# Shaping a nanobody against a DnaA C-terminal domain protein

The target is a protein from Pseudomonadota that contains a C-terminal domain of the chromosomal replication initiator DnaA.

Target sequence: MKEYIFKQYTENICTHLGIESSDLFVKSREAGVVEARQLLFYLCHDKRQMKFTEIKSYADKVGLVQDVSNIAHAVHSFKAKVDKDPDLLHIIQKLNKIEH

Starting binder, a 119-residue nanobody: EVQLLESGGGLVQPGGSLRLSCAASGRTISNYALAWFRQAPGKERELVSEIISSGYTYYADSVKGRFTISRDNSKNTLYLQMNSLKPEDTAVYYCNADYVDDGELIDYWGQGTLVTVSS

In silico complex, binder last:
């Protein structure tokens, strides 16, 4: 169930941004890709109550290798953006729709 | 193997405090990610708080500012200080410890301790 949700969030984010999932999983310092990865981890953690270690497990399986502390930082950083920018709440609601 | 045993649950009035403990045995848990989950009757288990090996902490919005997670590696023990308790905090609280080894999640769970917040 949780791994399916991780994959579904990946697809939703990629569709929203007009990119391929492989673009999201390539190690890149481009701001848009970094922010997209932060959003993925944030949705998993904040909306679906996945532990940082669970997120790391799913990310490892798709080749997105990151330390647990980096995932925690990403979630914290994105939460701070959500607190400052109410327009992000609308995007989060759209991306949080998961079909069974 | 790691075994986790929770204690410190009980009956408390709204506004009261409890401190939960989770004693680990078998291995030291200093390199593990630790968490408290809770499950109220008829509800899904939910993440309450977690602390990773680097010391970063997370709190669910419903408990932020009232609960404090901490670990004492010398005692191999995880704690949850719960203040300003509310009836909606009533649940069985579970201790959890895990780590990722080569993409595989290796996790351990305690059996739970009941917290009842009631007038």
């Amino acid at each position: 169930m949780k791994e399916y949700i991780f994959k579904q969030y990946t697809e939703n984010i990629c569709t929203h941004l007009g990119i391929e999932s492989s673009d999201l999983f390539v190690k890149s310092r481009e701001a848009g890709v970094v922010e997209a990865r932060q959003l993925l981890f944030y949705l998993c953690h904040d909306k679906r109550q996945m532990k940082f270690t669970e997120i790391k497990s799913y990310a490892d399986k798709v080749g997105l290798v990151q330390d647990v502390s980096n995932i925690a930082h990403a979630v914290h950083s994105f939460k701070a953006k959500v607190d400052k920018d109410p327009d992000l709440l609308h995007i989060i609601q759209k991306l949080n729709k998961i079909e069974h | 193997e790691v075994q986790l045993l929770e204690s410190g649950g009980g009956l408390v009035q709204p506004g009261g405090s409890l401190r939960l403990s989770c004693a680990a045995s078998g291995r030291t848990i200093s390199n593990y990610a630790l968490a408290w989950f809770r499950q109220a009757p008829g509800k899904e288990r939910e993440l309450v708080s977690e602390i990773i090996s680097s010391g970063y902490t997370y709190y669910a919005d419903s408990v932020k500012g009232r609960f404090t997670i901490s670990r004492d590696n010398s005692k191999n023990t995880l704690y949850l200080q719960m203040n300003s308790l509310k009836p909606e905090d009533t649940a069985v609280y579970y201790c959890n410890a895990d780590y990722v080894d080569d993409g595989e999640l290796i996790d351990y769970w305690g059996q739970g301790t009941l917290v009842t917040v009631s007038s």

The site is mostly helical. It includes target His45, Phe52, Thr53, Glu54, Lys56, Ser57, Val68, Ser69, Ala72 and His76, with Gln49 and Lys51 in a loop. The nanobody meets it through CDR2, CDR3 and part of the framework. Numbering is sequential along each chain and follows no antibody scheme.

Every structure and binding verdict here comes from computation, not from experiment. Each trial makes one or more replacements in the incumbent, the best design so far, and is compared with it.

## Trial 1: N96E

What is the modelled binding outcome of N96E?

Prediction: No meaningful shift.

In CDR3, binder Asn96 hydrogen-bonds to target Lys51. Glutamate instead packs against that lysine and forms a salt bridge. Other contacts shift too, with binder Tyr56 leaving target Phe52, so gains and losses may cancel. Asn96 stays.

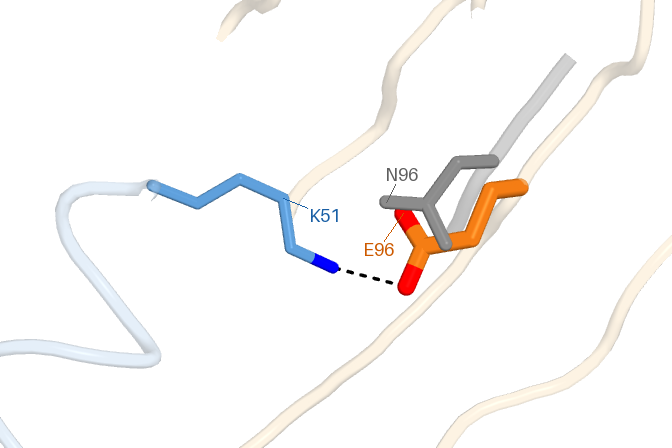
N96E beside target Lys51, with the old side chain gray, the new one orange and the target blue. Dashes in these pictures mark polar contacts in a single prediction; some don't hold up in repeat predictions, and the text doesn't count them.

## Trial 2: S53V

Is S53V predicted to enhance binding?

Prediction: Yes, it enhances binding.

Neither serine nor valine at this CDR2 position touches the target steadily, and binder Tyr56 stops packing against target His76. The contacts do not explain the gain. The S53V variant becomes the incumbent.

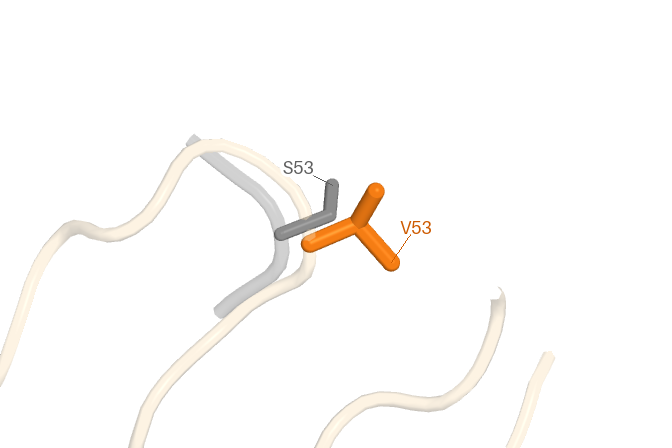
S53V, with no target residue near enough to draw.

## Trial 3: Y58F

Is Y58F tolerated without loss of predicted affinity?

Prediction: Yes, with affinity about unchanged.

Both rings at CDR2 position 58 rest against target His45 and Phe52, which suggests that the tyrosine hydroxyl adds little. The incumbent keeps Tyr58.

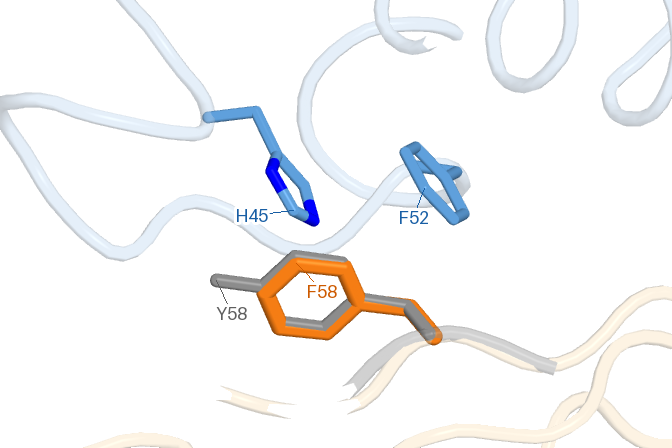
Y58F beside target His45 and Phe52.

## Trial 4: A33L and I52S

Are A33L and I52S together expected to make the binder stickier?

Prediction: No, likely far less sticky.

Binder Ala33 in CDR1 only grazes target Thr53, while Ile52 in CDR2 lies against target Phe52, Val68 and Ser69. The variant cannot be placed reliably on the target. Serine may give up hydrophobic packing, or leucine may crowd the interface, but the effects are not separated. Neither is kept.

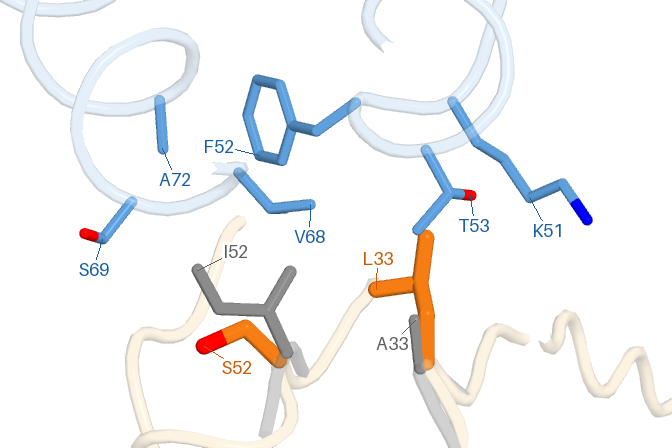
I52S and A33L laid onto the earlier pose, near target Phe52, Thr53, Val68 and Ser69.

## Trial 5: D98G

What does D98G do to computed binding?

Prediction: A large reduction.

Binder Asp98 in CDR3 forms a salt bridge with target Lys51, hydrogen-bonds to target Thr53 and packs against both. Glycine has no side chain for these jobs, which probably explains why no dependable pose emerges. Asp98 stays.

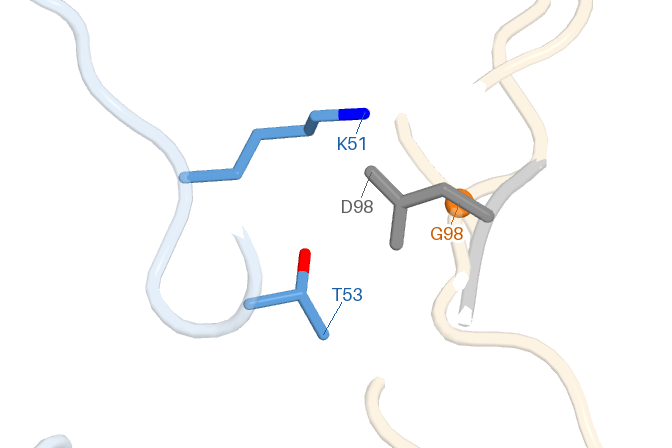
D98G laid onto the earlier pose, with target Lys51 and Thr53.

## Trial 6: Y58W and Y99R

Do Y58W and Y99R enhance modelled binding?

Prediction: Yes, together they enhance it.

Binder Trp58 meets target His45 and Phe52 as tyrosine did, and its larger ring may cover them better. CDR3 position 99 has no lasting target contact before or after, though arginine could act indirectly. Neither replacement can take sole credit, and both join the incumbent.

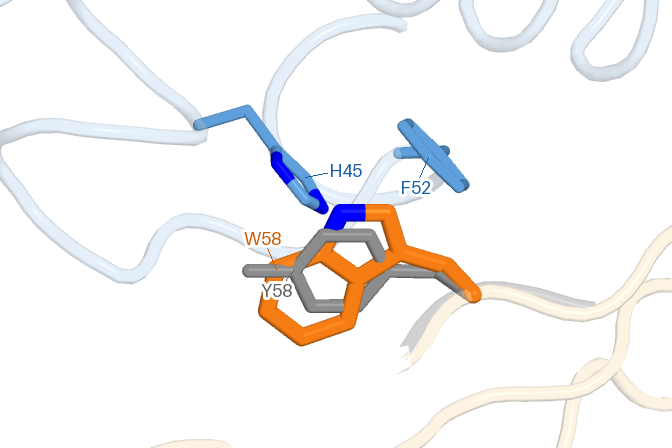
Y58W beside target His45 and Phe52.

## Trial 7: I52F and D98W

Are I52F and D98W tolerated without loss of computed affinity?

Prediction: No, much affinity is lost.

In the incumbent, Ile52 touches target Val68 and Ser69, and Asp98 holds target Lys51 and Thr53. The variant has no trustworthy pose. Added bulk at either position, or the missing charge, could be responsible. Both replacements are dropped.

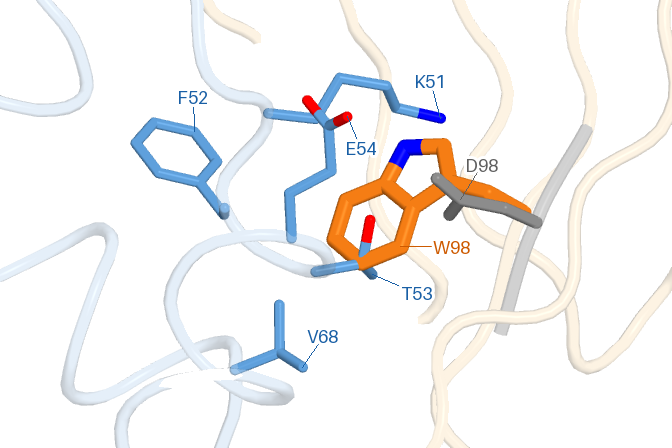
D98W laid onto the earlier pose, near target Lys51, Phe52 and Thr53.

## Trial 8: E50G

Is E50G expected to make the binder stickier?

Prediction: No, likely less sticky.

Binder Glu50 in CDR2 hydrogen-bonds to target His45 and the backbone of target Phe52, and also leans on Phe52. Glycine makes no stable contact and the binder sits differently, suggesting that glutamate helps set its orientation. Glu50 stays.

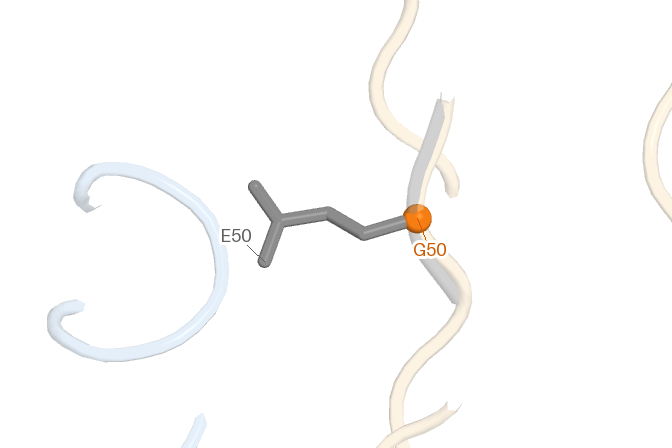
E50G with the old binder laid onto the new pose and no target residue near enough to draw.

## Trial 9: E50M

What is the predicted binding outcome of E50M?

Prediction: A large reduction.

Methionine has roughly the reach of binder Glu50 but lacks the carboxylate that bonds to target His45 and the Phe52 backbone. No reliable pose is found. Taken with E50G, this suggests that the polar tip matters and length alone is not enough. The incumbent stands.

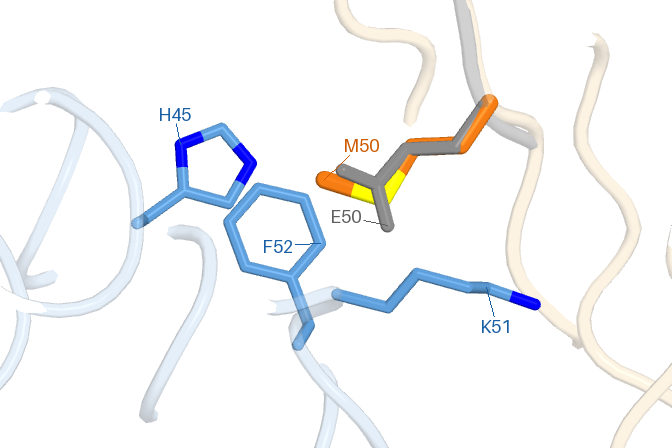
E50M laid onto the earlier pose, with target His45, Lys51 and Phe52.

## Trial 10: W58Y and L105V

Do W58Y and L105V enhance computed binding?

Prediction: No, they reduce it.

Binder Tyr58 still meets target His45 and Phe52. In CDR3, Leu105 touches target Thr53 and Glu54, whereas the shorter valine reaches only Glu54. New contacts, including binder Gly103 with target Ser57 and binder Asp107 with target Lys51, do not compensate. Either smaller side chain could be responsible, and neither is kept.

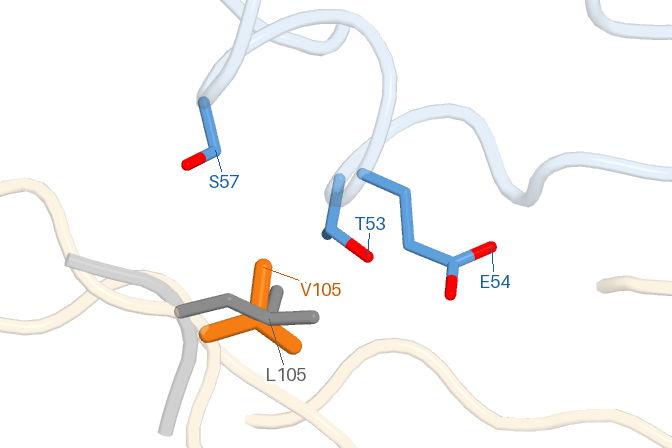
L105V beside target Thr53, Glu54 and Ser57.

## Trial 11: L34I

Is L34I tolerated without loss of modelled affinity?

Prediction: Yes, with affinity essentially unchanged.

Neither side chain at CDR1 position 34 engages the target steadily, and the two are similar in size and hydrophobicity. Binder Leu47 gains packing against target His45 without evident benefit. Leu34 stays.

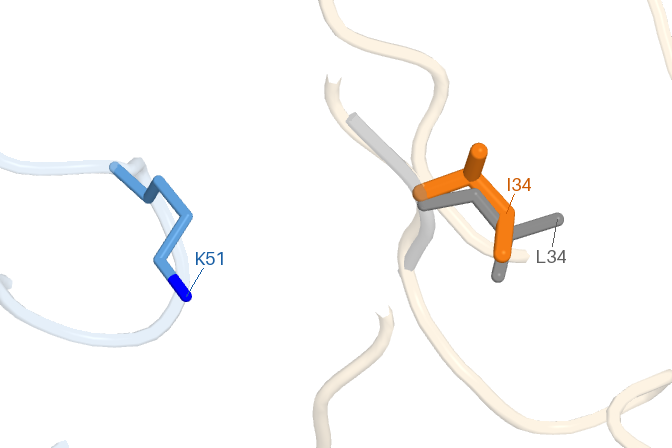
L34I shown with target Lys51.

## Trial 12: L34G and D98R

Are L34G and D98R expected to make the binder stickier?

Prediction: No, likely far less sticky.

The variant finds no convincing pose. Arginine puts a positive charge where binder Asp98 pairs with target Lys51 and bonds to Thr53, so repulsion is plausible. Binder Leu34 has no regular target contact, but glycine there might loosen the nanobody's fold. The causes cannot be separated, and both replacements are dropped.

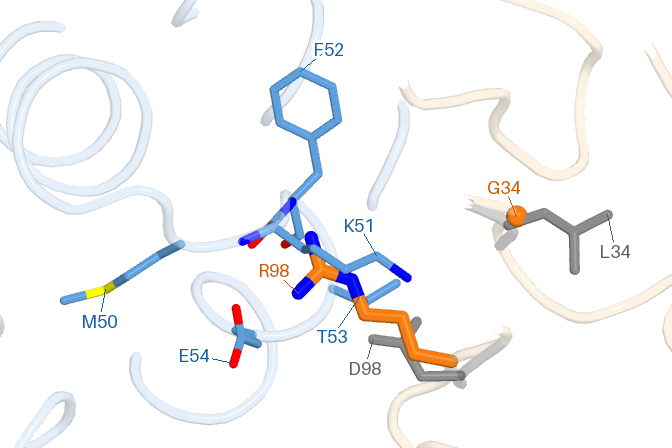
D98R and L34G laid onto the earlier pose, near target Lys51, Phe52 and Thr53.

## Trial 13: A35E

What does A35E do to modelled binding?

Prediction: An improvement.

In CDR1, Glu35 packs against target Lys51, as alanine did. Elsewhere, binder Asp107 gains a salt bridge to Lys51 and binder Gly103 a backbone hydrogen bond to target Ser57, while binder Leu105 leaves target Glu54. Extra negative charge near the lysine may help, although Glu35 forms no salt bridge itself. A35E joins the incumbent.

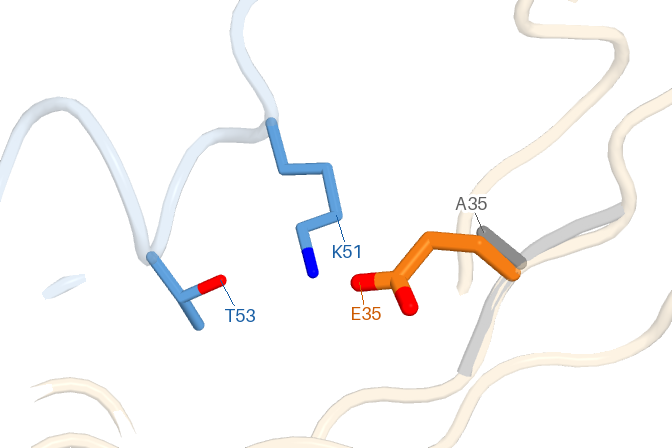
A35E beside target Lys51 and Thr53.

## Trial 14: S54N

Is S54N predicted to enhance binding?

Prediction: No, binding is about the same.

Serine and asparagine at this CDR2 position both just brush target Ser69. The hydrogen bond from binder Gly103 to target Ser57 disappears without clear cost. Ser54 stays.

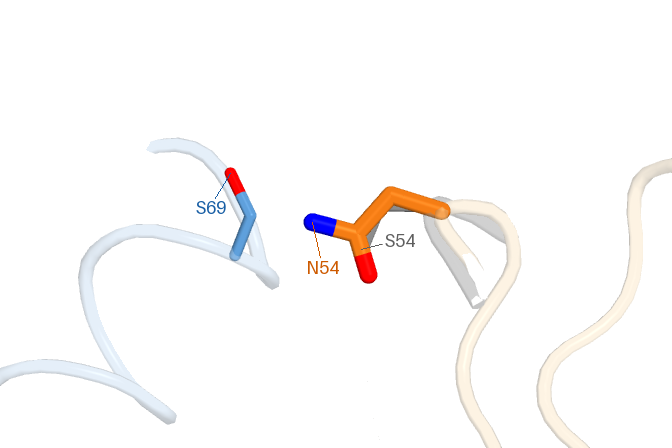
S54N beside target Ser69.

## Trial 15: G103P

Is G103P tolerated without loss of predicted affinity?

Prediction: No, affinity falls steeply.

Binder Gly103 has a backbone hydrogen bond to target Ser57, which proline scarcely reaches. Binder Val100 also leaves Ser57 and Leu105 leaves target Thr53, although other contacts appear. Since S54N loses the same hydrogen bond harmlessly, the likelier cause is that rigid proline reshapes CDR3. Gly103 stays.

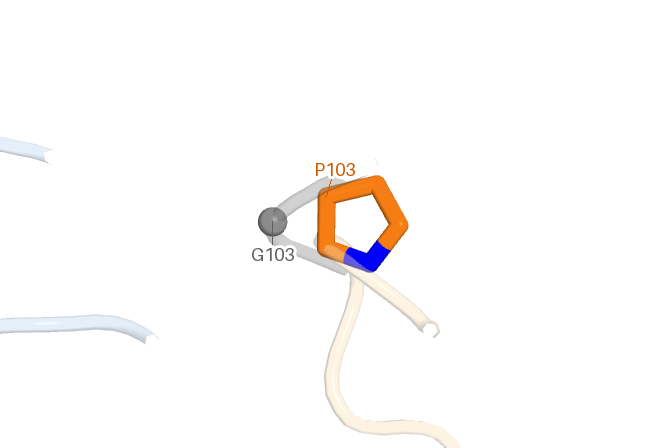
G103P with the old binder laid onto the new pose and no target residue near enough to draw.

## Trial 16: W58H and G103L

Are W58H and G103L expected to make the binder stickier?

Prediction: No, likely less sticky.

Binder His58 meets target His45 and Phe52 with a smaller, more polar ring than tryptophan. Leu103 trades the backbone bond to target Ser57 for packing against target Asp60, a poor partner for a hydrophobic side chain. Either replacement may outweigh a new hydrogen bond between binder Tyr56 and target His76. Neither is kept.

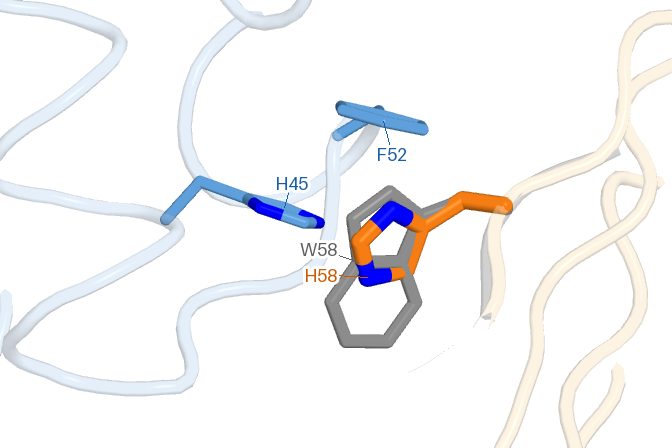
W58H beside target His45 and Phe52.

## Trial 17: G103Y and D107K

What is the computed binding outcome of G103Y with D107K?

Prediction: A large reduction.

Binder Tyr103 rests against target Asp60 and loses the bond to target Ser57. Binder Lys107 gives up the salt bridge to target Lys51 and hardly touches it, as might be expected of like charges. Both CDR3 replacements may contribute, and both are dropped.

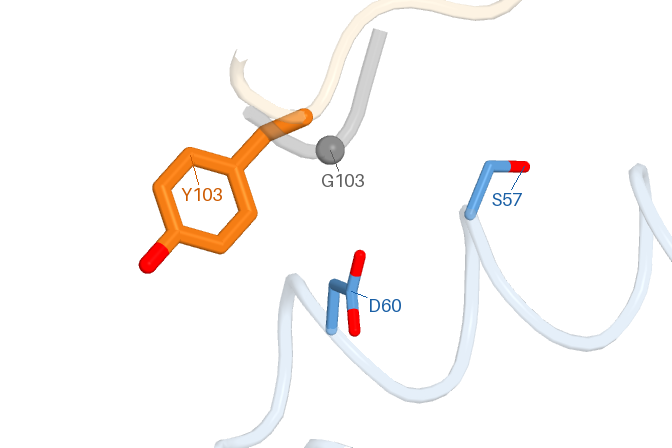
G103Y beside target Ser57 and Asp60.

## The final design

The best design is the incumbent from trial 13, carrying A35E, S53V, Y58W and Y99R. It is predicted to bind far better than the start. Its confidently modelled interface also includes a salt bridge between framework Asp61 and target Lys79.

Final sequence: EVQLLESGGGLVQPGGSLRLSCAASGRTISNYALEWFRQAPGKERELVSEIIVSGYTWYADSVKGRFTISRDNSKNTLYLQMNSLKPEDTAVYYCNADRVDDGELIDYWGQGTLVTVSS

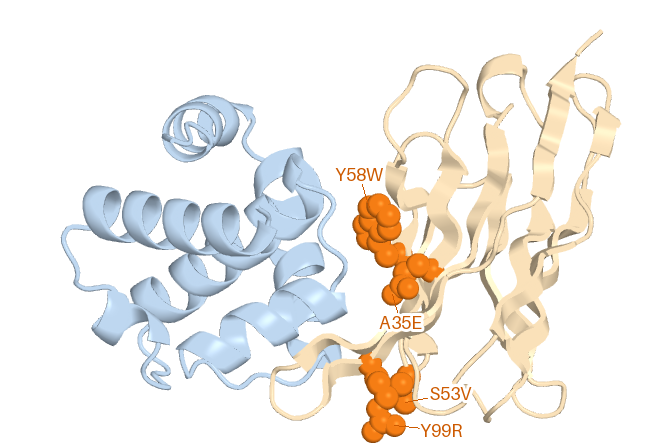
The final complex, with the target pale blue, the binder pale orange and side chains that differ from the start as orange spheres.

## What this target wants from a binder

The predictions favor acidic and polar side chains around target Lys51. Binder Asp98 has the clearest support, and it also bonds to target Thr53. Binder Glu35, Asn96 and Asp107 complete the surroundings, along with packing from Phe37. Glutamate at position 96 brings no net gain.

At target His45 and Phe52, they favor a hydrogen-bonding glutamate at binder position 50 and an aromatic ring at 58. Tryptophan looks best there, although it is never tested alone. Binder Ile52, Tyr56, Val100 and Leu105 supply further packing, and glycine at 103 probably lets CDR3 fit against target Ser57. Valine at binder position 53 helps for reasons the contacts do not reveal.

The predictions argue against removing the carboxylates at binder positions 50 and 98, and against proline at 103. With less certainty, because the replacements come in pairs, they also disfavor positive charge at 98 or 107, bulk at 33, 98 or 103, glycine at 34, and serine or phenylalanine at 52.